The target is a TfoX N-terminal domain-containing protein from Comamonadaceae.

Target sequence: MPARPIAPETLRLIGAVQDALAERLGAQATVEERTLFGCHAFMVDGKLCLAVKGEDLLVRLPPQDHAATAEQPAVRELDSRGGMPGYFWVEPAGYATRAQWEHWVDAALAYNPRAKASPRRRKK

Starting antibody Fv, with heavy (HC) and light (LC) chains each numbered sequentially: VH: EVQLVESGGGLVQPGGSLRLSCAASGFNFSKYVMSWVRQAPGKGPEWVANIIGEGGTTHYVDSVKGRFTISRDNAKNSLYLQMNSLRAEDTAVYYCARVQLIDTDFDYWGQGTLVTVSS VL: DIQMTQSPSSLSASVGDRVTVTCRASEFISKSVNWYQQKPGKAPKVLIYAASKLQSGVPSRFSGSGSGTDFTLTISSLQPEDFATYYCQQGYDYPLTFGQGTKLEIK

Predicted complex (target, then binder):
């Protein structure tokens, strides 16, 4: 069962999220990394906050802002049928500069305390 | 090893055109933002343009907007800069550079190609 | 546009000296400062990114610090190969901009 190596660009993005969380979260926060549906997920206090797939960044944002967020360049809805409000993929063009990167990370972290915890998604 | 090799510089009159090329090797070219950075004699570097690896997204310094076009051919591992309506102030060594996302540092540079715009 | 102002413009120092170069941004740029070394006839070479992170292969005598608007590059014990021009550059937002440079010369 040979595992496929993770691409260098994916490892860099994973590392960037790790650094951003370490800089922003104190020792009081619990950060867990796990694989979900082919994504490298960052669970903050038991709730999905950010994830990485390839070079795309998944952000979990307030559902009430969904329509405005969906219109931003380099942003795609996670579920085009509307079943996952507040979940978005941000492509490299959308986080290419430090200002763009911090916008997404800070927005996801600002929402995380209000996000619903998944009662069974944390297993393994 | 990462290599970037520029070509296409030379002497051109004001109002003229040049096309610069950069041949890339030693890394997965299509996954990196690529850039042109220029340096006029005796001056510091000036960022000119960026292009995102797999997207068509580009950014330019204001002084070249409408005159310069950055492009890439990922199948040929090549970066280009089409320069039109050239001016004396465009005289510089032009570097091809690789860009890291987020911190937007230029982590590898080519040797540069000289563009001289003079009557 | 974000302007990057370096000081001093030039500096004379001896081998073994501790050298400090500063860079100030005209507005908040978080930690998004990168430092480059350039020798005559060569392309710039990145030394430090994200204000304080050392690029692979760069000697540990180089260090960076700062956040917000004020940033510092330090060489803890100057070596003969360190005489060059140093540039800071912000990666916070477009247009990407460089400082005007600091030329470090042997005393």
């Amino acid at each position: 069962m040979p595992a496929r190596p993770i691409a260098p660009e994916t490892l860099r993005l994973i590392g960037a999220v790790q650094d951003a969380l370490a800089e922003r979260l104190g020792a009081q926060a619990t950060v867990e990394e796990r694989t979900l549906f082919g994504c490298h997920a960052f669970m903050v206090d038991g709730k999905l906050c950010l994830a990485v797939k390839g070079e795309d960044l998944l952000v979990r944002l307030p559902p009430q802002d969904h329509a405005a967020t969906a219109e931003q360049p380099a942003v795609r809805e996670l579920d085009s049928r509307g079943g996952m409000p507040g979940y978005f993929w941000v492509e490299p063009a959308g986080y290419a500069t430090r200002a763009q990167w911090e916008h997404w990370v800070d927005a996801a972290l600002a929402y995380n305390p209000r996000a619903k915890a998944s009662p069974r998604r944390r297993k393994k | 090893e990462v290599q970037l090799v520029e070509s296409g510089g030379g002497l051109v009159q004001p109002g003229g055109s040049l096309r610069l090329s950069c041949a890339a090797s030693g890394f997965n070219f299509s996954k990196y933002v690529m850039s042109w950075v220029r340096q006029a004699p005796g001056k510091g570097p000036e960022w000119v343009a960026n292009i995102i690896g797999e997207g068509g997204t580009t950014h330019y310094v204001d002084s070249v907007k409408g005159r310069f076009t950055i492009s890439r051919d990922n199948a040929k591992n090549s970066l280009y800069l089409q320069m039109n309506s050239l001016r004396a102030e465009d005289t510089a060594v032009y570097y091809c550079a690789r860009v890291q996302l987020i911190d937007t540092d230029f982590d590898y540079w080519g040797q540069g190609t000289l563009v001289t715009v003079s009557s | 546009d974000i302007q990057m102002t370096q000081s001093p413009s030039s500096l004379s120092a001896s081998v073994g000296d501790r050298v400090t170069v500063t860079c100030r941004a005209s507005e908040f740029i978080s930690k998004s400062v990168n430092w480059y070394q350039q020798k005559p006839g060569k392309a710039p070479k990145v030394l430090i990114y994200a204000a304080s992170k050392l690029q692979s292969g760069v000697p540990s005598r180089f260090s960076g610090s700062g956040s917000g608007t004020d940033f510092t590059l330090t060489i803890s014990s100057l070596q003969p190969e360190d005489f060059a021009t140093y540039y800071c550059q912000q990666g916070y937002d477009y247009p990407l901009t460089f400082g005007q440079g600091t030329k470090l010369e042997i005393k």

All structures and binding outcomes here are computed predictions, not measurements.

## Candidate 1: LC 32 and 50

Problem: How does the starting design, our first reference, respond to LC S32W and A50E?

Solution: Predicted affinity is far lower. LC Ser32 rests against target Arg98, which LC Ala50 grazes. The candidate has no reliable pose, but tryptophan may crowd the arginine, however welcome a nearby glutamate seems.

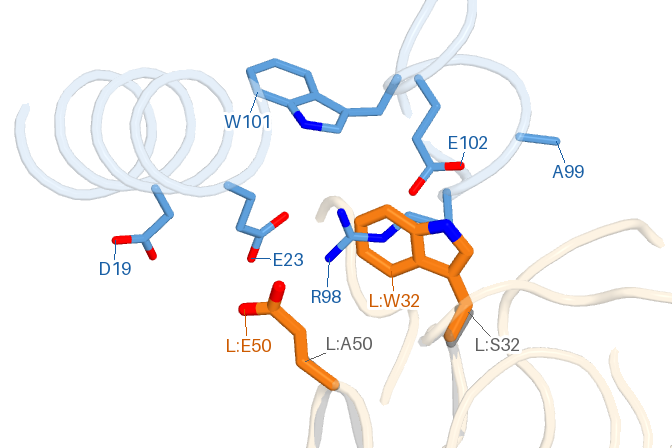
LC S32W and A50E overlaid on the reference pose near target Arg98, with old side chains gray, new ones orange and target residues blue. In every panel, a dashed line is a polar contact in that particular model; only those that persist from model to model count as bonds in the text.

## Candidate 2: HC 31, 52 and 103

Problem: What do HC K31S, I52Y and D103Y do?

Solution: They are predicted to impair binding severely. HC Ser31 and Tyr52 add hydrogen bonds to target Glu9 and the Ala96 backbone, respectively. However, HC Tyr103 gives up aspartate's salt bridge to target Arg98, the pose shifts, and HC Ile102 loses its backbone-to-backbone bonds with target Ala96 and Arg98. These losses probably outweigh the gains.

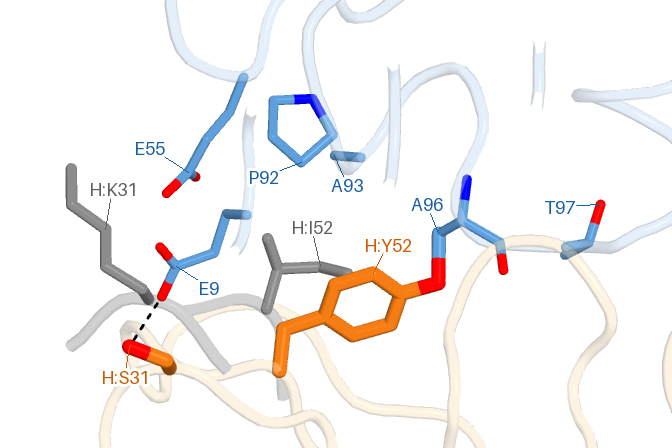
HC I52Y and K31S with target Glu9, Ala93 and Ala96.

## Candidate 3: HC 101 and 102, LC 93

Problem: What follows from HC L101V and I102V with LC D93S?

Solution: The candidate scores far below the reference and lacks a dependable pose. HC Leu101 normally covers target Tyr95 and Ala96, HC Ile102 meets Trp101, and LC Asp93 only brushes Thr97. Shortening both hydrophobic side chains may leave a gap.

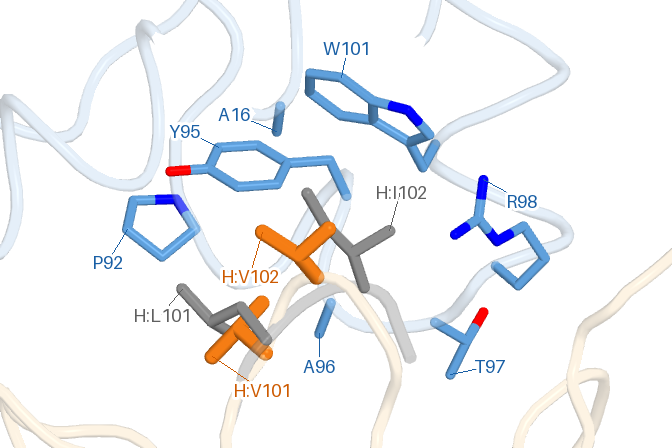
HC I102V and L101V overlaid on the reference pose near target Tyr95 and Trp101.

## Candidate 4: HC 52, LC 32

Problem: How do HC I52R and LC S32A fare?

Solution: The pair underperforms in silico. The two positions still touch target Ala93 and Arg98, respectively, but HC Thr57 loses contact with Ala93. Arginine may suit that small nonpolar patch less than isoleucine does.

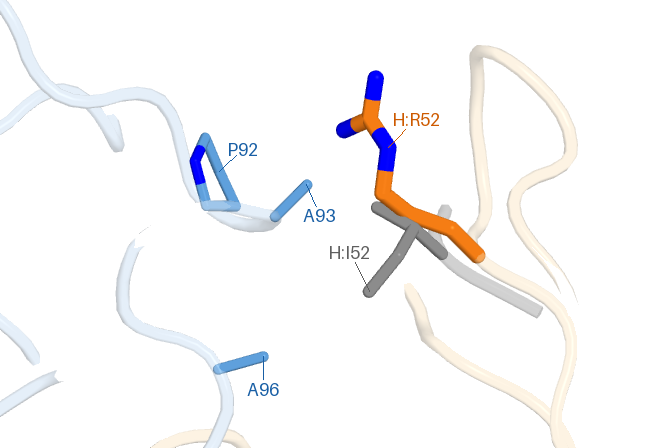
HC I52R beside target Pro92, Ala93 and Ala96.

## Candidate 5: HC 28 and 55

Problem: What is the effect of HC N28T and G55R?

Solution: They are predicted to improve binding, and this becomes the reference. HC Gly55 had no stable contact, whereas arginine reaches target Glu91 and forms a salt bridge, the likely source of the gain. HC Thr28 merely drops a faint contact with target Glu9.

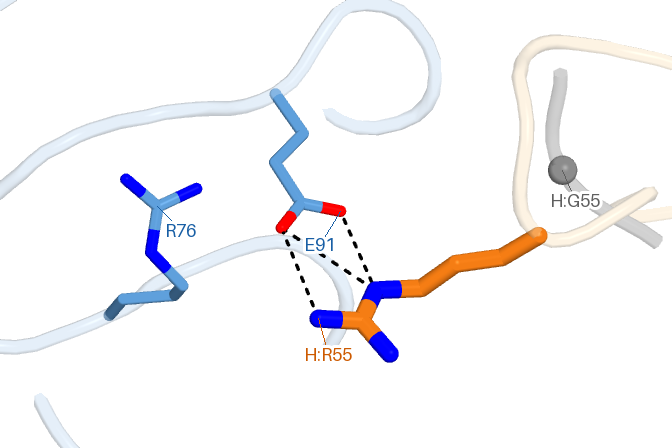
HC G55R with target Glu91 and Arg76.

## Candidate 6: HC 57, LC 32

Problem: Where do HC T57K and LC S32T take the design?

Solution: Predicted affinity is much lower, with no trustworthy pose. HC Thr57 sits against target Ala93 and LC Ser32 against Arg98. Both replacements add bulk, perhaps where there is little room.

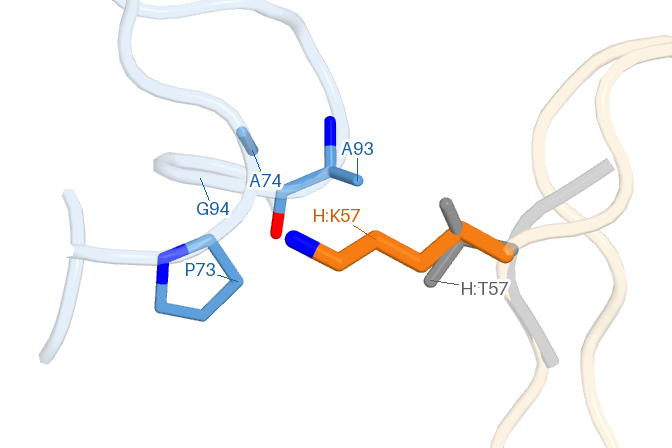
HC T57K overlaid on the reference pose near target Ala93 and Gly94.

## Candidate 7: HC 101 and 105, LC 31

Problem: What about HC L101V and D105Y with LC K31I?

Solution: This combination outperforms the reference in silico and replaces it. HC Asp105 had no steady partner, while tyrosine packs against target Arg12 and hydrogen bonds to it. HC Val101 loses target Pro92 but keeps Tyr95 and Ala96, and its backbone bonds to Arg12. LC Ile31 sacrifices a salt bridge to target Glu23, but trades a positive charge beside Arg98 for packing, plausibly relieving repulsion. L101V, also in candidate 3, is evidently tolerated in this company.

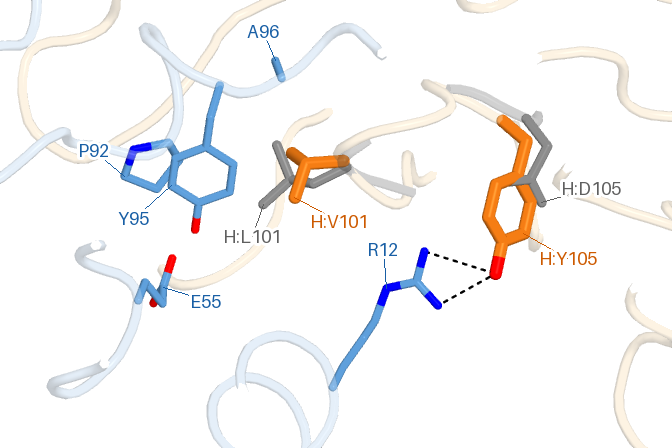
HC L101V and D105Y with target Arg12, Tyr95 and Ala96.

## Candidate 8: HC 31 and 52, LC 32

Problem: How do HC K31R and I52Q combine with LC S32Q?

Solution: They score well below the reference. HC Gln52 and LC Gln32 gain hydrogen bonds to target Glu91 and Arg98, respectively, but packing suffers. HC 52 leaves target Pro92, HC 31 only skims Glu9, and LC Ser30 and Ile31 come off Arg98. The new bonds apparently cannot compensate.

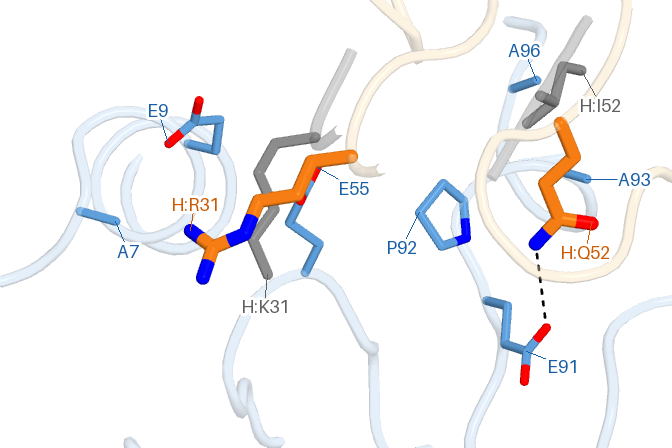
HC I52Q and K31R with target Glu9, Glu91 and Ala93.

## Candidate 9: HC 52 and 103

Problem: What happens with HC I52K and D103N?

Solution: Binding is predicted to be greatly impaired, and the pose is uncertain. HC Lys52 puts charge where isoleucine covered target Pro92 and Ala93, while neutral HC Asn103 cannot form the salt bridge to Arg98. Either could be responsible.

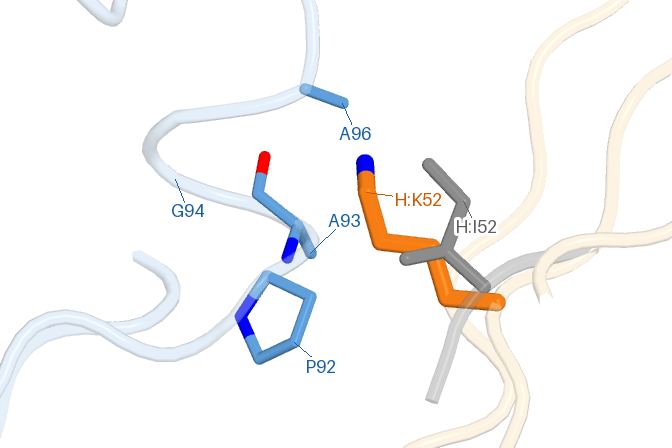
HC I52K overlaid on the reference pose near target Pro92 and Ala93.

## Candidate 10: LC 31 and 91

Problem: Do LC I31L and G91S change the prediction?

Solution: Yes, predicted affinity is far lower. LC Leu31 abandons the packing against target Arg98 and just grazes Glu23, while LC Ser91 keeps glycine's backbone bond to Arg98. The contacts do not fully explain so large a drop.

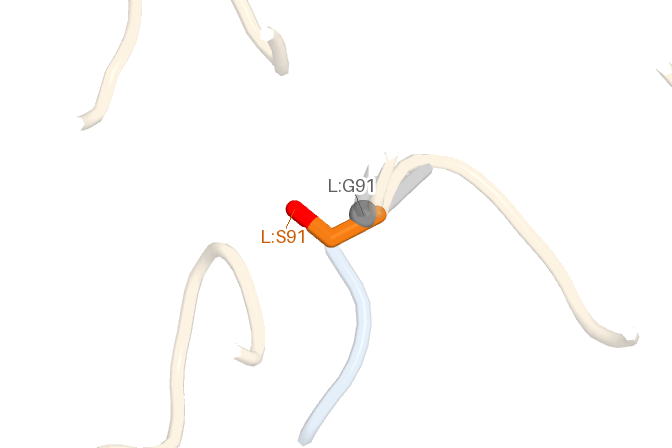
LC G91S, with no target residue close enough to draw.

## Candidate 11: HC 55 and 102, LC 94

Problem: What comes of HC R55L and I102A with LC Y94L?

Solution: The set underperforms heavily in silico, without a credible pose. It removes the charge that paired with target Glu91, most of the side chain against Tyr95 and Trp101, and the ring on Thr97. Their separate costs are unknown.

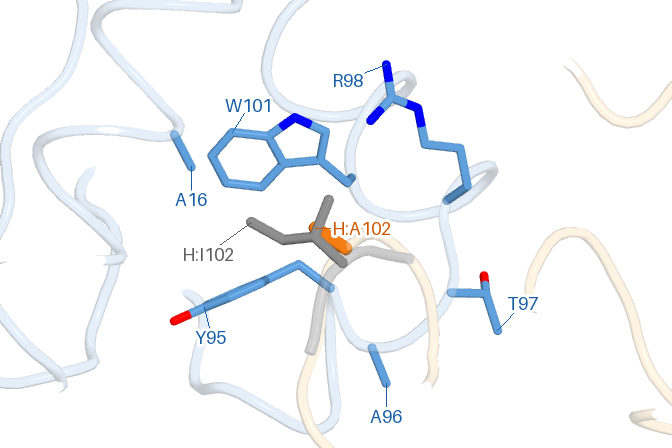
HC I102A near target Tyr95 and Trp101.

## Candidate 12: LC 32, 50 and 94

Problem: How do LC S32Q, A50E and Y94Q compare?

Solution: They score far below the reference, and no firm pose emerges. Two small residues beside target Arg98 grow, and the tyrosine ring against Thr97 disappears. Crowding and lost packing are both plausible.

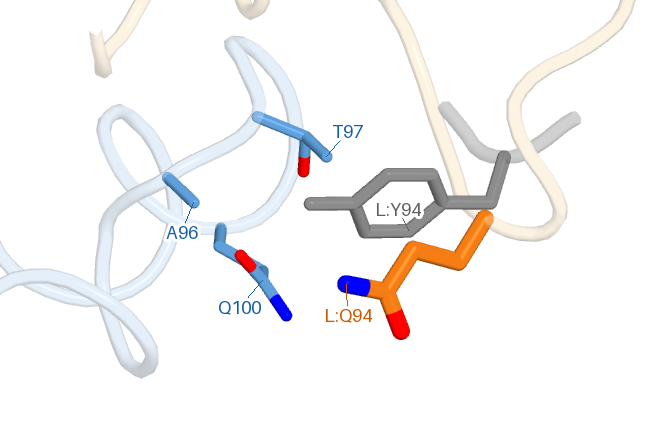
LC Y94Q near target Thr97.

## Candidate 13: HC 102, LC 92

Problem: What do HC I102T and LC Y92V bring?

Solution: Predicted affinity is sharply lower, with the pose unresolved. HC Thr102 brings a hydroxyl to the spot beside target Tyr95 and Trp101. LC Tyr92 lay against target Arg98 and Ala99, with backbone bonds to Thr97 and Ala99, and valine may be too short to preserve that fit.

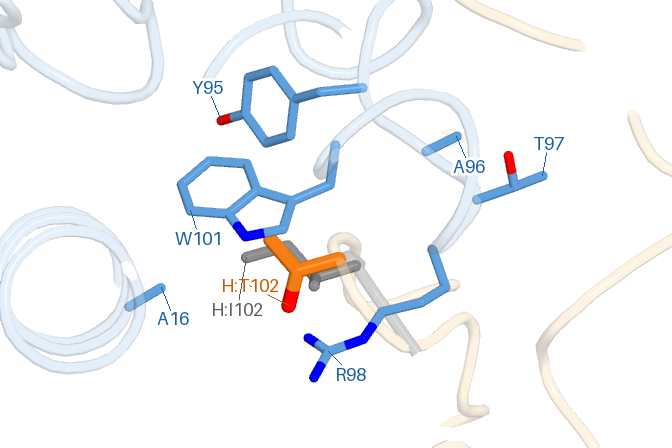
HC I102T near target Tyr95 and Trp101.

## Candidate 14: HC 102, LC 29 and 53

Problem: What results from HC I102L with LC I29D and K53H?

Solution: The trio is predicted to impair binding greatly and yields no reliable pose. Leucine branches differently from isoleucine against target Trp101, and histidine probably forfeits LC Lys53's salt bridge to Asp19. LC Ile29 scarcely contacts the target, so a charge there might instead disturb its own loop.

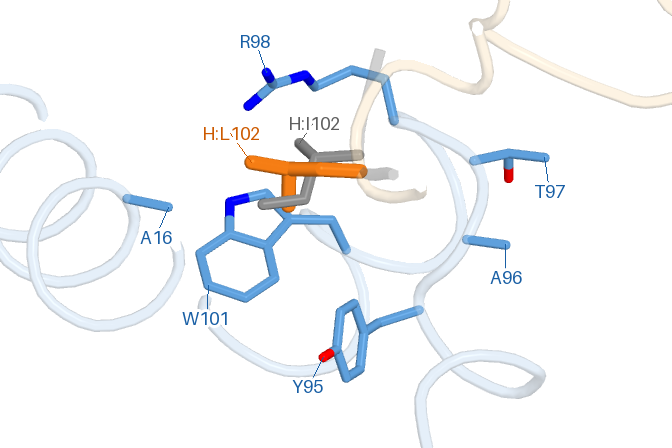
HC I102L near target Tyr95 and Trp101.

## Candidate 15: HC 99 and 104, LC 93

Problem: How do HC V99A and T104L perform with LC D93Q?

Solution: They score above the reference and are carried forward. HC Leu104 exchanges threonine's hydrogen bond to the target Ala96 backbone for nonpolar packing. Neighboring HC Asp103 now bonds to that backbone and packs against target Arg98, suggesting a better-seated loop. HC 99 still makes no steady contact, and LC 93 still only brushes target Thr97.

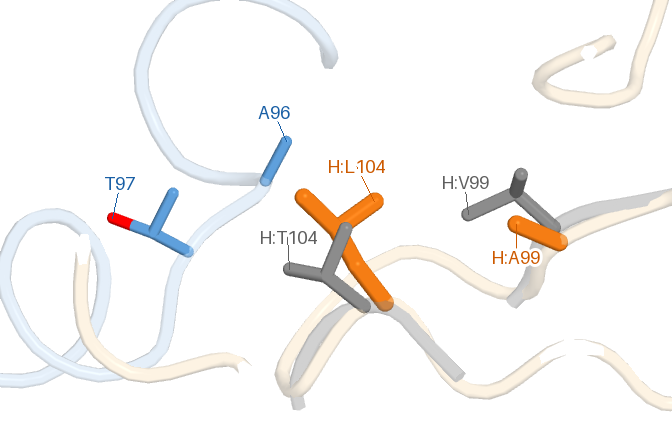
HC T104L and V99A with target Ala96 and Thr97.

## Candidate 16: HC 102, LC 30 and 50

Problem: What is the effect of HC I102Q with LC S30I and A50M?

Solution: Predicted affinity is much lower, and no dependable pose remains. HC Gln102 puts a polar group by target Tyr95 and Trp101, LC Ile30 lacks the hydroxyl that could bond to Glu102, and LC Met50 may crowd Arg98.

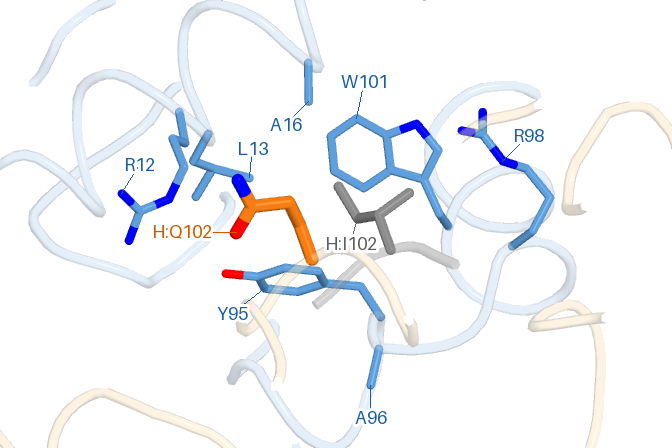
HC I102Q overlaid on the reference pose near target Tyr95 and Trp101.

## The final design

Candidate 15 is the best overall, with a confidently modelled interface and predicted affinity far above the start. It carries HC N28T, G55R, V99A, L101V, T104L and D105Y, plus LC K31I and D93Q.

Final sequence: VH: EVQLVESGGGLVQPGGSLRLSCAASGFTFSKYVMSWVRQAPGKGPEWVANIIGERGTTHYVDSVKGRFTISRDNAKNSLYLQMNSLRAEDTAVYYCARAQVIDLYFDYWGQGTLVTVSS VL: DIQMTQSPSSLSASVGDRVTVTCRASEFISISVNWYQQKPGKAPKVLIYAASKLQSGVPSRFSGSGSGTDFTLTISSLQPEDFATYYCQQGYQYPLTFGQGTKLEIK

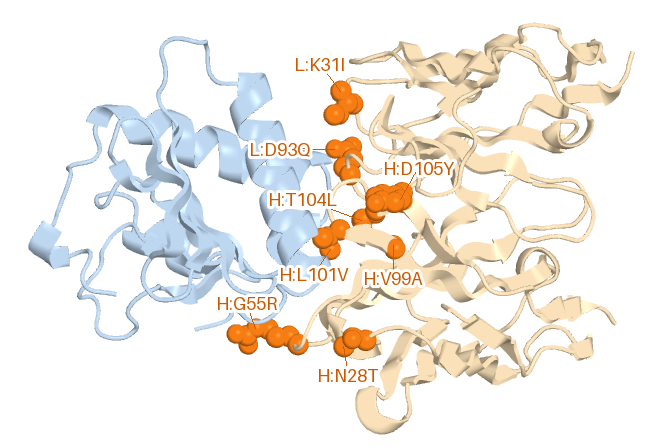
The final complex, with the target pale blue, the binder pale orange and changed side chains as orange spheres.

## What the predictions favor

Target Arg98 is the hub. The predictions favor HC Asp103 to pair with its charge, and LC Ser30, Ile31, Ser32 and Tyr92 to pack around it. Backbone bonds from LC Gly91 and Tyr92 and HC Ile102 and Asp103 hold target Ala96 through Ala99.

The target's Pro92, Ala93, Tyr95, Ala96 and Trp101 appear to want aliphatic partners, supplied by HC Ile52, Val101, Ile102 and Leu104, while LC Tyr94 covers target Thr97. Around the edges, HC Arg55, HC Lys31 and LC Lys53 pair with target Glu91, Glu55 and Asp19, respectively, and HC Tyr32 and Gln100 hydrogen bond to Arg12.

Replacements always came in groups, so individual effects are inferred. Still, the predictions argue against changing HC Ile102, enlarging LC Ser32, making HC 52 polar or charged, and removing the charge of HC Asp103.